Biochemist: The target is a helix-turn-helix transcriptional regulator from Acinetobacter, possibly just one domain of it: MTYKDEFFPLEGTLFLEKCAALIKEERLSRKLRQQDICEMVNISLSTFKRLEQASPKVELGSFIKVLWYLNILDDISKVLPTPNKDIDSQRVRLKKISWEDF

The starting nanobody, numbered sequentially rather than by an antibody scheme, is: QVQLQESGGGLVQAGGSLRLSCKASGITFSNFDTTWYRQAPGKERELVALIKSNGSTGTVDSVKGRFTISRDNVQNTVYLEMNNLKPEDTAVYYCNAYASRSRDDYWGQGTQVTVSS

In silico complex, binder last:
Amino acid sequence: MTYKDEFFPLEGTLFLEKCAALIKEERLSRKLRQQDICEMVNISLSTFKRLEQASPKVELGSFIKVLWYLNILDDISKVLPTPNKDIDSQRVRLKKISWEDF
Amino acid sequence: QVQLQESGGGLVQAGGSLRLSCKASGITFSNFDTTWYRQAPGKERELVALIKSNGSTGTVDSVKGRFTISRDNVQNTVYLEMNNLKPEDTAVYYCNAYASRSRDDYWGQGTQVTVSS
């Protein structure tokens, strides 16, 4: 018995539902069929249907390509803070943990 | 008023090349996503190629490697370079400009492309 396969945060579910609604809204406003987008970004129709159903199991690249096509990706990117330019030179050293500390 | 005018269509033999142009007035293409669509007689209109306002491009698999979309911001014109044309490319080609935030959706009148075998 494993409990790890069951975890998915509620905030993630709500986010995916919002994305699915925006994807459908943007598609319909452009008068596009699901398969029109699939042909442009090279994904299967079944994958696209799962996107509009807010499935957490859609491959990340497919999700990003659809968000890109519909200009949703730019909106998301704009609210993310700019990363620190020096982050690549930084390193986090983990403190060595002993079992006595637990 | 906003006007999109396609040009560059015509009759060409298979294997030939054409360059379509879409010239805009009343809008600036760099503020829009511009898509070429095509529609053959008796068929549904289909996407062909896209250039986003930021310059990113995409093409459908059936024309990948043969068609190239580009934009000239000085001339306010979007191009579709079509190489190695095939009879199945025969269609009316339409230019579309779309802006997501305003929901502006502009279309040209179309230009006929005919590819003979």

Where does it sit?

Structural biologist: On a mostly helical surface, where target M40, W68 and Y69 offer nonpolar sides to CDR2, while E25, E26, S29, R30 and N71 offer polar groups to CDR3. All structures and binding effects here come from computation, not measurement.

Biochemist: The first candidate has binder mutations D33Q in CDR1 and Y98W in CDR3. Are they worth keeping?

Structural biologist: No, predicted binding declines. D33 originally hydrogen-bonds to target N71, while Y98 hydrogen-bonds to target S29 and rests against R30. The candidate has no reliable pose, so its contacts are unknown.

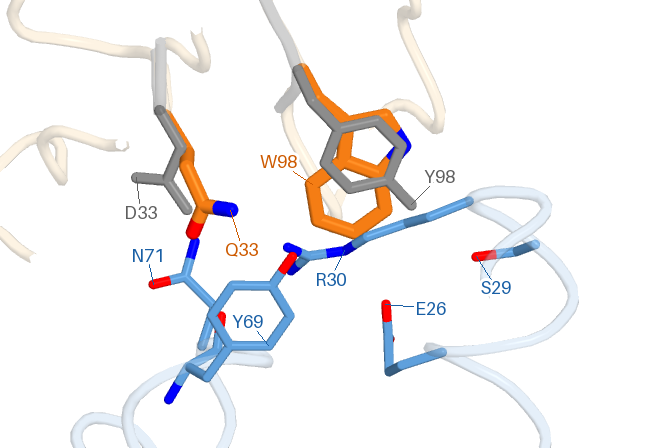
D33Q and Y98W near target S29, R30 and N71, with old side chains gray, new ones orange and target residues blue. Only one of the repeated predictions is pictured each time, with dashes for its possible hydrogen bonds; the text goes by what most predictions agree on, which may be fewer bonds.

Biochemist: Do K52L and G58F in CDR2 improve or spoil binding?

Structural biologist: They are predicted to spoil it badly, leaving the pose uncertain. G58 only grazes target M40, but K52 lies against target W68 and hydrogen-bonds to its backbone and to N71. Leucine's side chain cannot make those bonds.

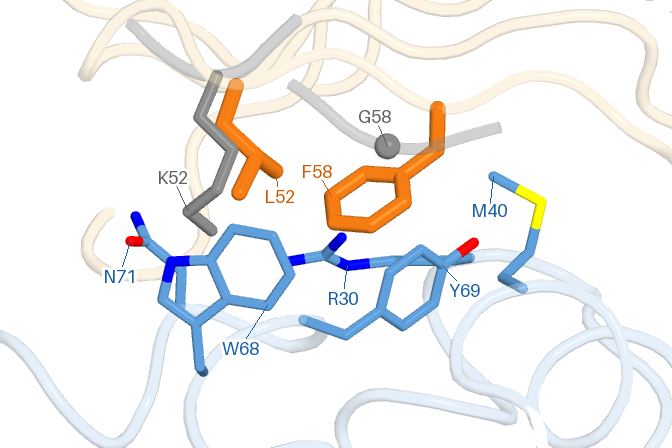
K52L and G58F near target M40, W68 and N71.

Biochemist: Does Y98N with S100G gain or lose affinity?

Structural biologist: It loses a great deal of predicted affinity and finds no dependable pose. Binder Y98's ring goes, along with the S100 hydroxyl that links target R30 and N71.

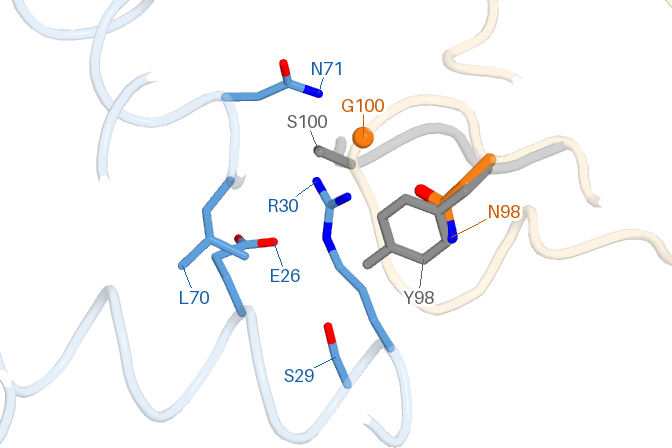
Y98N and S100G, laid onto the earlier pose, near target S29, R30 and N71.

Biochemist: Do Y98F and D105E in CDR3 give the target a stronger partner?

Structural biologist: No, a roughly equivalent one in the prediction, so the baseline stays. The pose changes, though: F98 meets target L32 instead of S29 and R30, and E105 lacks D105's salt bridge to target K31.

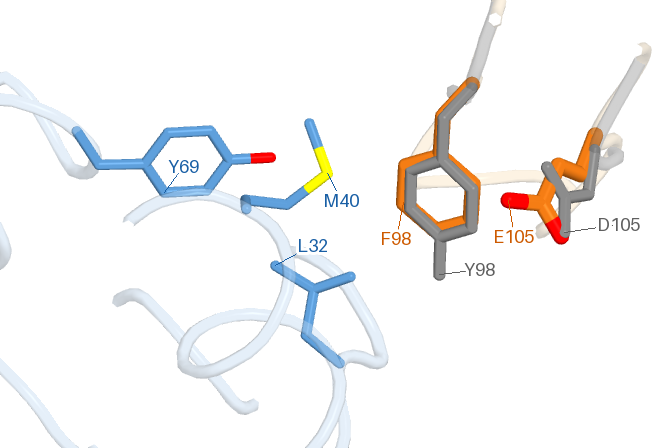
Y98F and D105E near target L32, M40 and Y69, with the old binder laid onto the new pose.

Biochemist: With F32Y in CDR1 and G58L, is binding tightened or loosened?

Structural biologist: Tightened, by the model's account, making this the baseline. Binder L58 fills space against target M40 and W68 that glycine left empty, although binder S56 eases off W68. Position 32 makes no steady contact either way, so I suspect the leucine matters more.

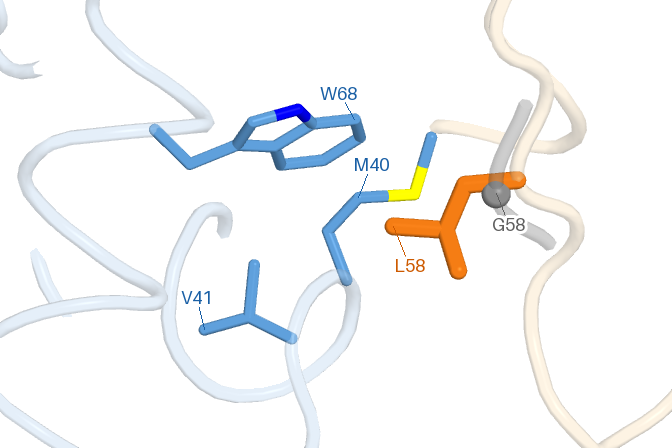
G58L near target M40, V41 and W68.

Biochemist: Would D33Q with Y98K be worth adopting?

Structural biologist: No, computed binding falls sharply, with no trustworthy pose. Binder D33's bond to target N71 is at stake again, and lysine replaces a ring lying on target S29 and R30, whose positive charge may repel it.

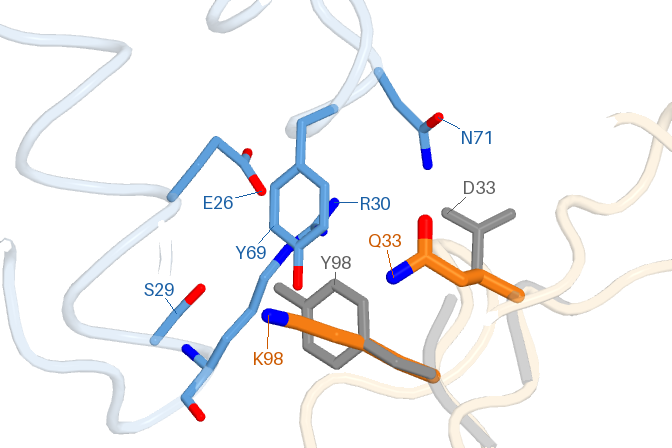
D33Q and Y98K, laid onto the earlier pose, near target S29, R30 and N71.

Biochemist: Do Y98V and D105N help or harm binding?

Structural biologist: They harm it greatly in the model. V98 reaches target R30 but no longer S29, and N105 trades the K31 salt bridge for a bond to the target's S29 backbone. Binder S100 also loses its bond to R30, and binder R103 its bonds to E26 and S29, suggesting a wider disturbance of CDR3.

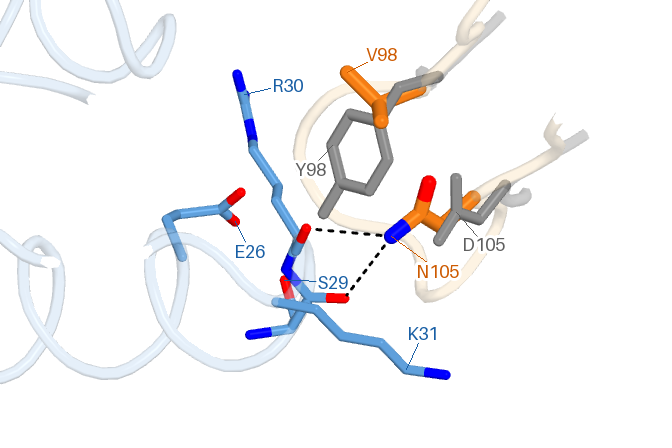
Y98V and D105N near target E26, S29, R30 and K31.

Biochemist: Is affinity gained or lost with L58D and, in CDR3, R103L?

Structural biologist: Much is predicted to be lost, and the pose is unresolved. Aspartate brings charge to the position facing nonpolar target M40 and W68, while leucine cannot replace R103's salt bridges to target E25 and E26. Either could be responsible.

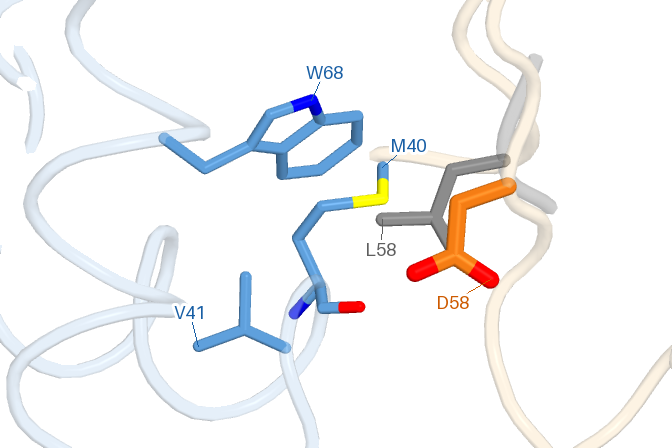
L58D near target M40, V41 and W68.

Biochemist: Do D33Y and S100P make a stronger partner?

Structural biologist: No, a far weaker one is predicted, without a credible pose. Both original residues hydrogen-bond to target N71. Tyrosine may crowd that spot, and proline removes a hydroxyl while constraining the loop.

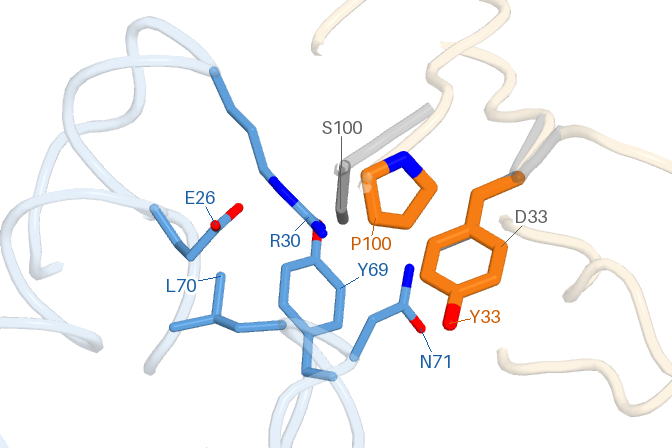
D33Y and S100P, laid onto the earlier pose, near target R30 and N71.

Biochemist: Do D33E and S100N tighten or loosen binding?

Structural biologist: They loosen it greatly in the prediction. Yet both keep their hydrogen bonds, E33 adds a salt bridge to target R30, and N100 reaches target E26 and the L70 backbone. Binder L47 does leave target D36, and binder R103 loses its bond to S29, but the contacts hardly explain so large a drop.

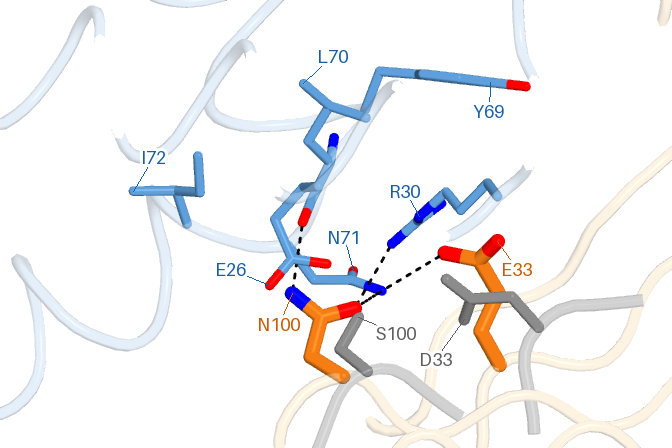
D33E and S100N near target E26, R30, L70 and N71.

Biochemist: Are K52F and Y98H worth keeping?

Structural biologist: No, predicted binding declines steeply and no pose is convincing. Phenylalanine lacks the amine that binder K52 offers to target N71 and the W68 backbone, and histidine offers target S29 and R30 a smaller ring.

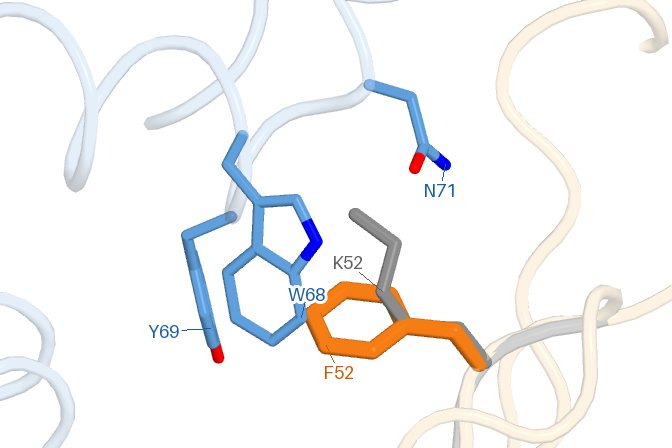
K52F, laid onto the earlier pose, near target W68, Y69 and N71.

Biochemist: Do S56Q and L58P in CDR2 improve or spoil binding?

Structural biologist: They tend to spoil it in the model. Q56 hydrogen-bonds to target W68, which serine only brushed, and P58 still touches target M40 and W68. The contacts don't explain the decline, though proline might strain the binder's backbone.

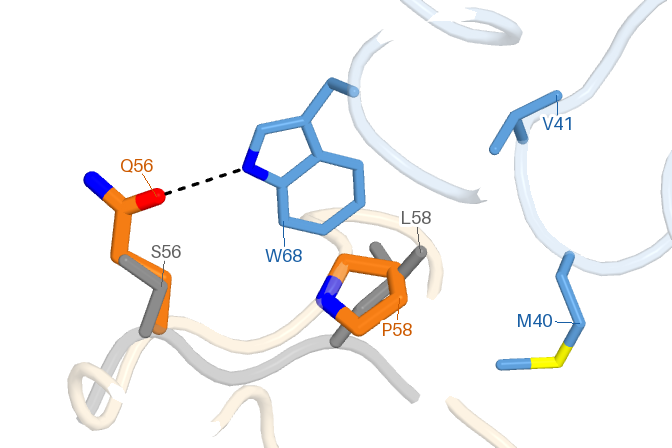
S56Q and L58P near target M40, V41 and W68.

Biochemist: Does Y98F with R101S in CDR3 gain or lose affinity?

Structural biologist: It loses predicted affinity. F98 lies on target S29 and R30 as tyrosine did. S101 has no steady contact, escaping arginine's repulsion from target K78 but giving up its salt bridge to D75, which may be the cost.

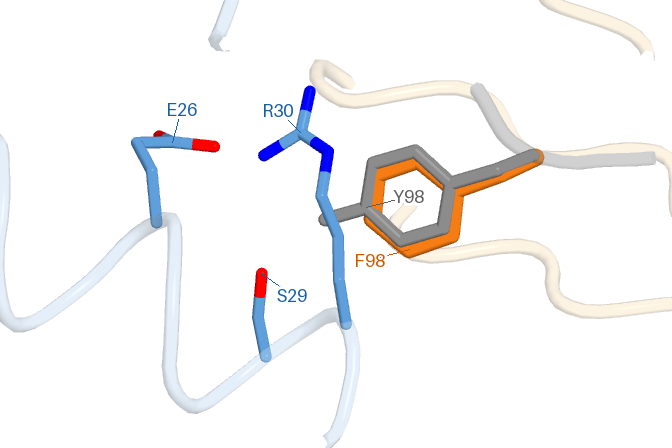
Y98F near target E26, S29 and R30.

Biochemist: Do S56Q and T59A, both in CDR2, make a stronger partner?

Structural biologist: Yes, a stronger one is predicted, and it becomes the baseline. The longer Q56 both hydrogen-bonds to target W68 and lies against it, while binder L58 now reaches target V41. Position 59 has no steady contact before or after. This makes proline the likelier problem in the earlier S56Q candidate.

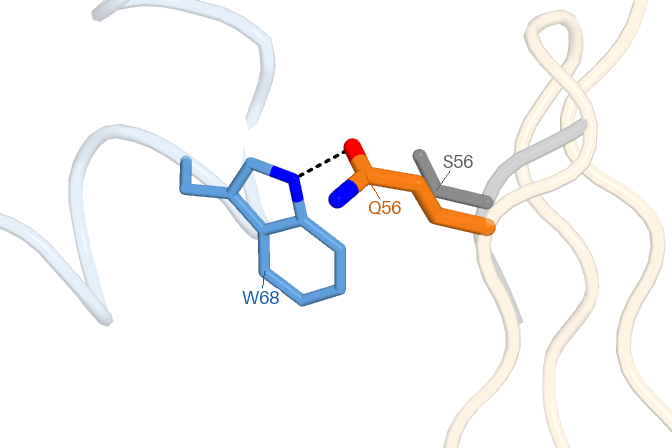
S56Q beside target W68.

Biochemist: With L50P in CDR2 and R103F, is binding tighter or looser?

Structural biologist: Far looser, as modelled. P50 retains target M40 but loses leucine's contacts with W68 and Y69. F103 still touches target S29 but has no charge to pair with E25 and E26.

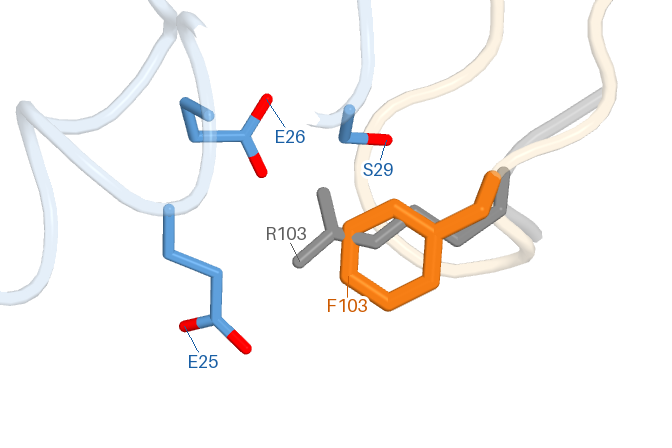
R103F near target E25, E26 and S29.

Biochemist: Would the reversions Q56S and L58G be worth adopting?

Structural biologist: No, computed binding drops sharply. S56 touches target W68 without the hydrogen bond, and G58 loses V41 and only skims M40 and W68. Binder S100 also swaps target N71 for E26. Since Y32 and A59 remain, the result points to the pair at 56 and 58.

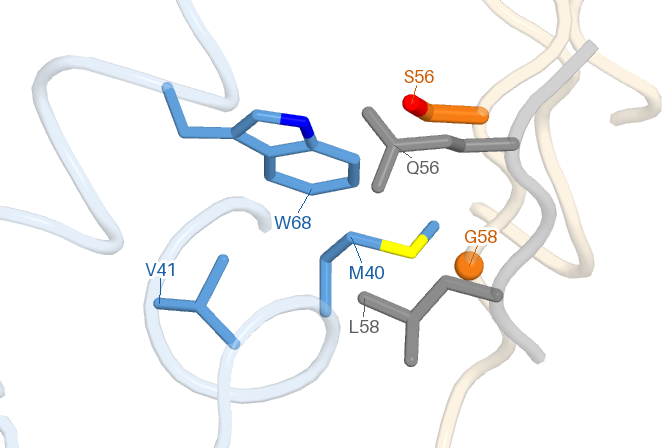
Q56S and L58G near target M40, V41 and W68.

Biochemist: Do L50R and L58N improve or spoil binding?

Structural biologist: They are expected to spoil it. R50 bonds to the target's Y69 backbone but sits near positive R30, and N58 bonds to the target's M40 backbone but loses V41. Both still touch aromatic residues, yet the new bonds apparently don't repay the leucines' packing on M40.

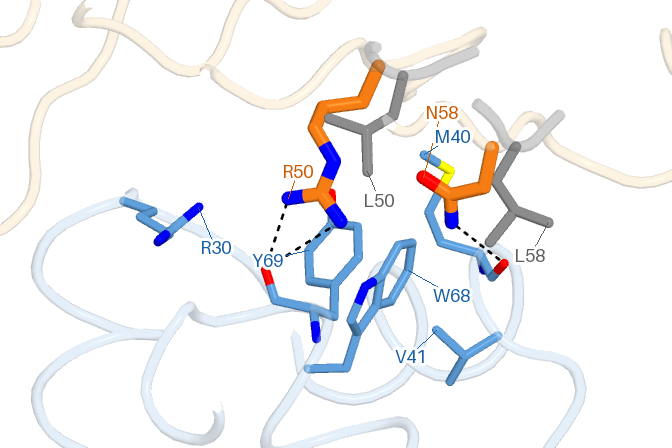
L50R and L58N near target R30, M40, V41, W68 and Y69.

Biochemist: Does L50I with D105S gain or lose affinity?

Structural biologist: It gains predicted affinity and becomes the baseline. I50 keeps target M40 and Y69 but leaves W68, and S105 gives up the salt bridge to target K31. Elsewhere, binder D61 bonds to target N42, Y98 bonds to target E26, and R103 settles against target E25. The gain may come from that adjustment, but neither mutation can be singled out.

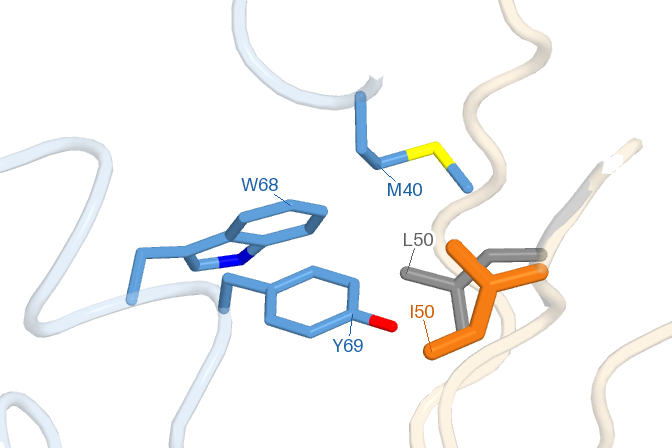
L50I near target M40, W68 and Y69.

Biochemist: Do K52A and Y98F give the target a stronger partner?

Structural biologist: No, a much weaker one is predicted, with no reliable pose. Alanine removes binder K52's bonds to target N71 and the W68 and Y69 backbones. Phenylalanine removes the hydroxyl serving target E26 and S29. Earlier Y98F candidates suffered less, so I suspect K52A more.

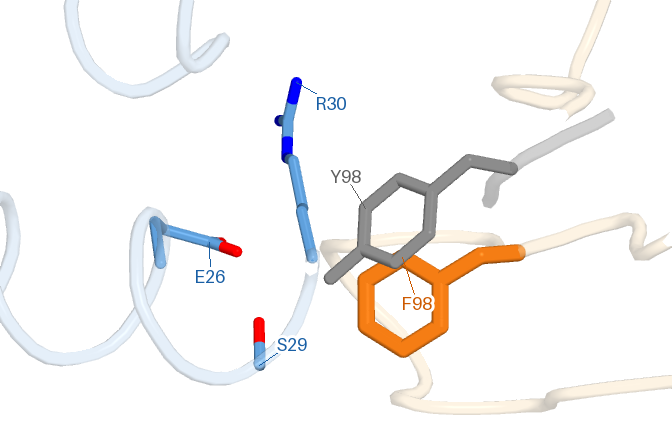
Y98F near target E26, S29 and R30.

Biochemist: Which design comes out best overall?

Structural biologist: The one carrying F32Y, L50I, S56Q, G58L, T59A and D105S. It is predicted to bind far better than the start, with moderate confidence in the interface: QVQLQESGGGLVQAGGSLRLSCKASGITFSNYDTTWYRQAPGKERELVAIIKSNGQTLAVDSVKGRFTISRDNVQNTVYLEMNNLKPEDTAVYYCNAYASRSRDSYWGQGTQVTVSS

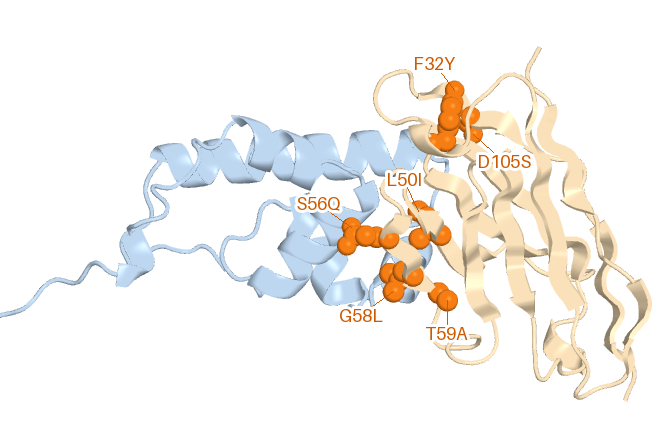
The final complex, target pale blue and binder pale orange, with side chains that differ from the start as orange spheres.

Biochemist: What does this target want from a binder?

Structural biologist: The predictions favor nonpolar side chains over target M40, V41, W68 and Y69, namely binder I50 and L58, with Q56 reaching W68. Framework L47 and V60 add packing on M40, and framework E44 pairs with target R33.

They also favor keeping the binder's polar network: D33, K52 and S100 around target N71, Y98 against target E26, S29 and R30, and positive R103 beside target E25 and E26. The salt bridge from binder D105 looks dispensable.

They disfavor proline or polar residues at binder 50 and 58, glycine at 58, and nonpolar replacements for K52 or R103. Mutations always came in pairs, so these preferences are inferences, and extra hydrogen bonds alone do not guarantee better predicted binding.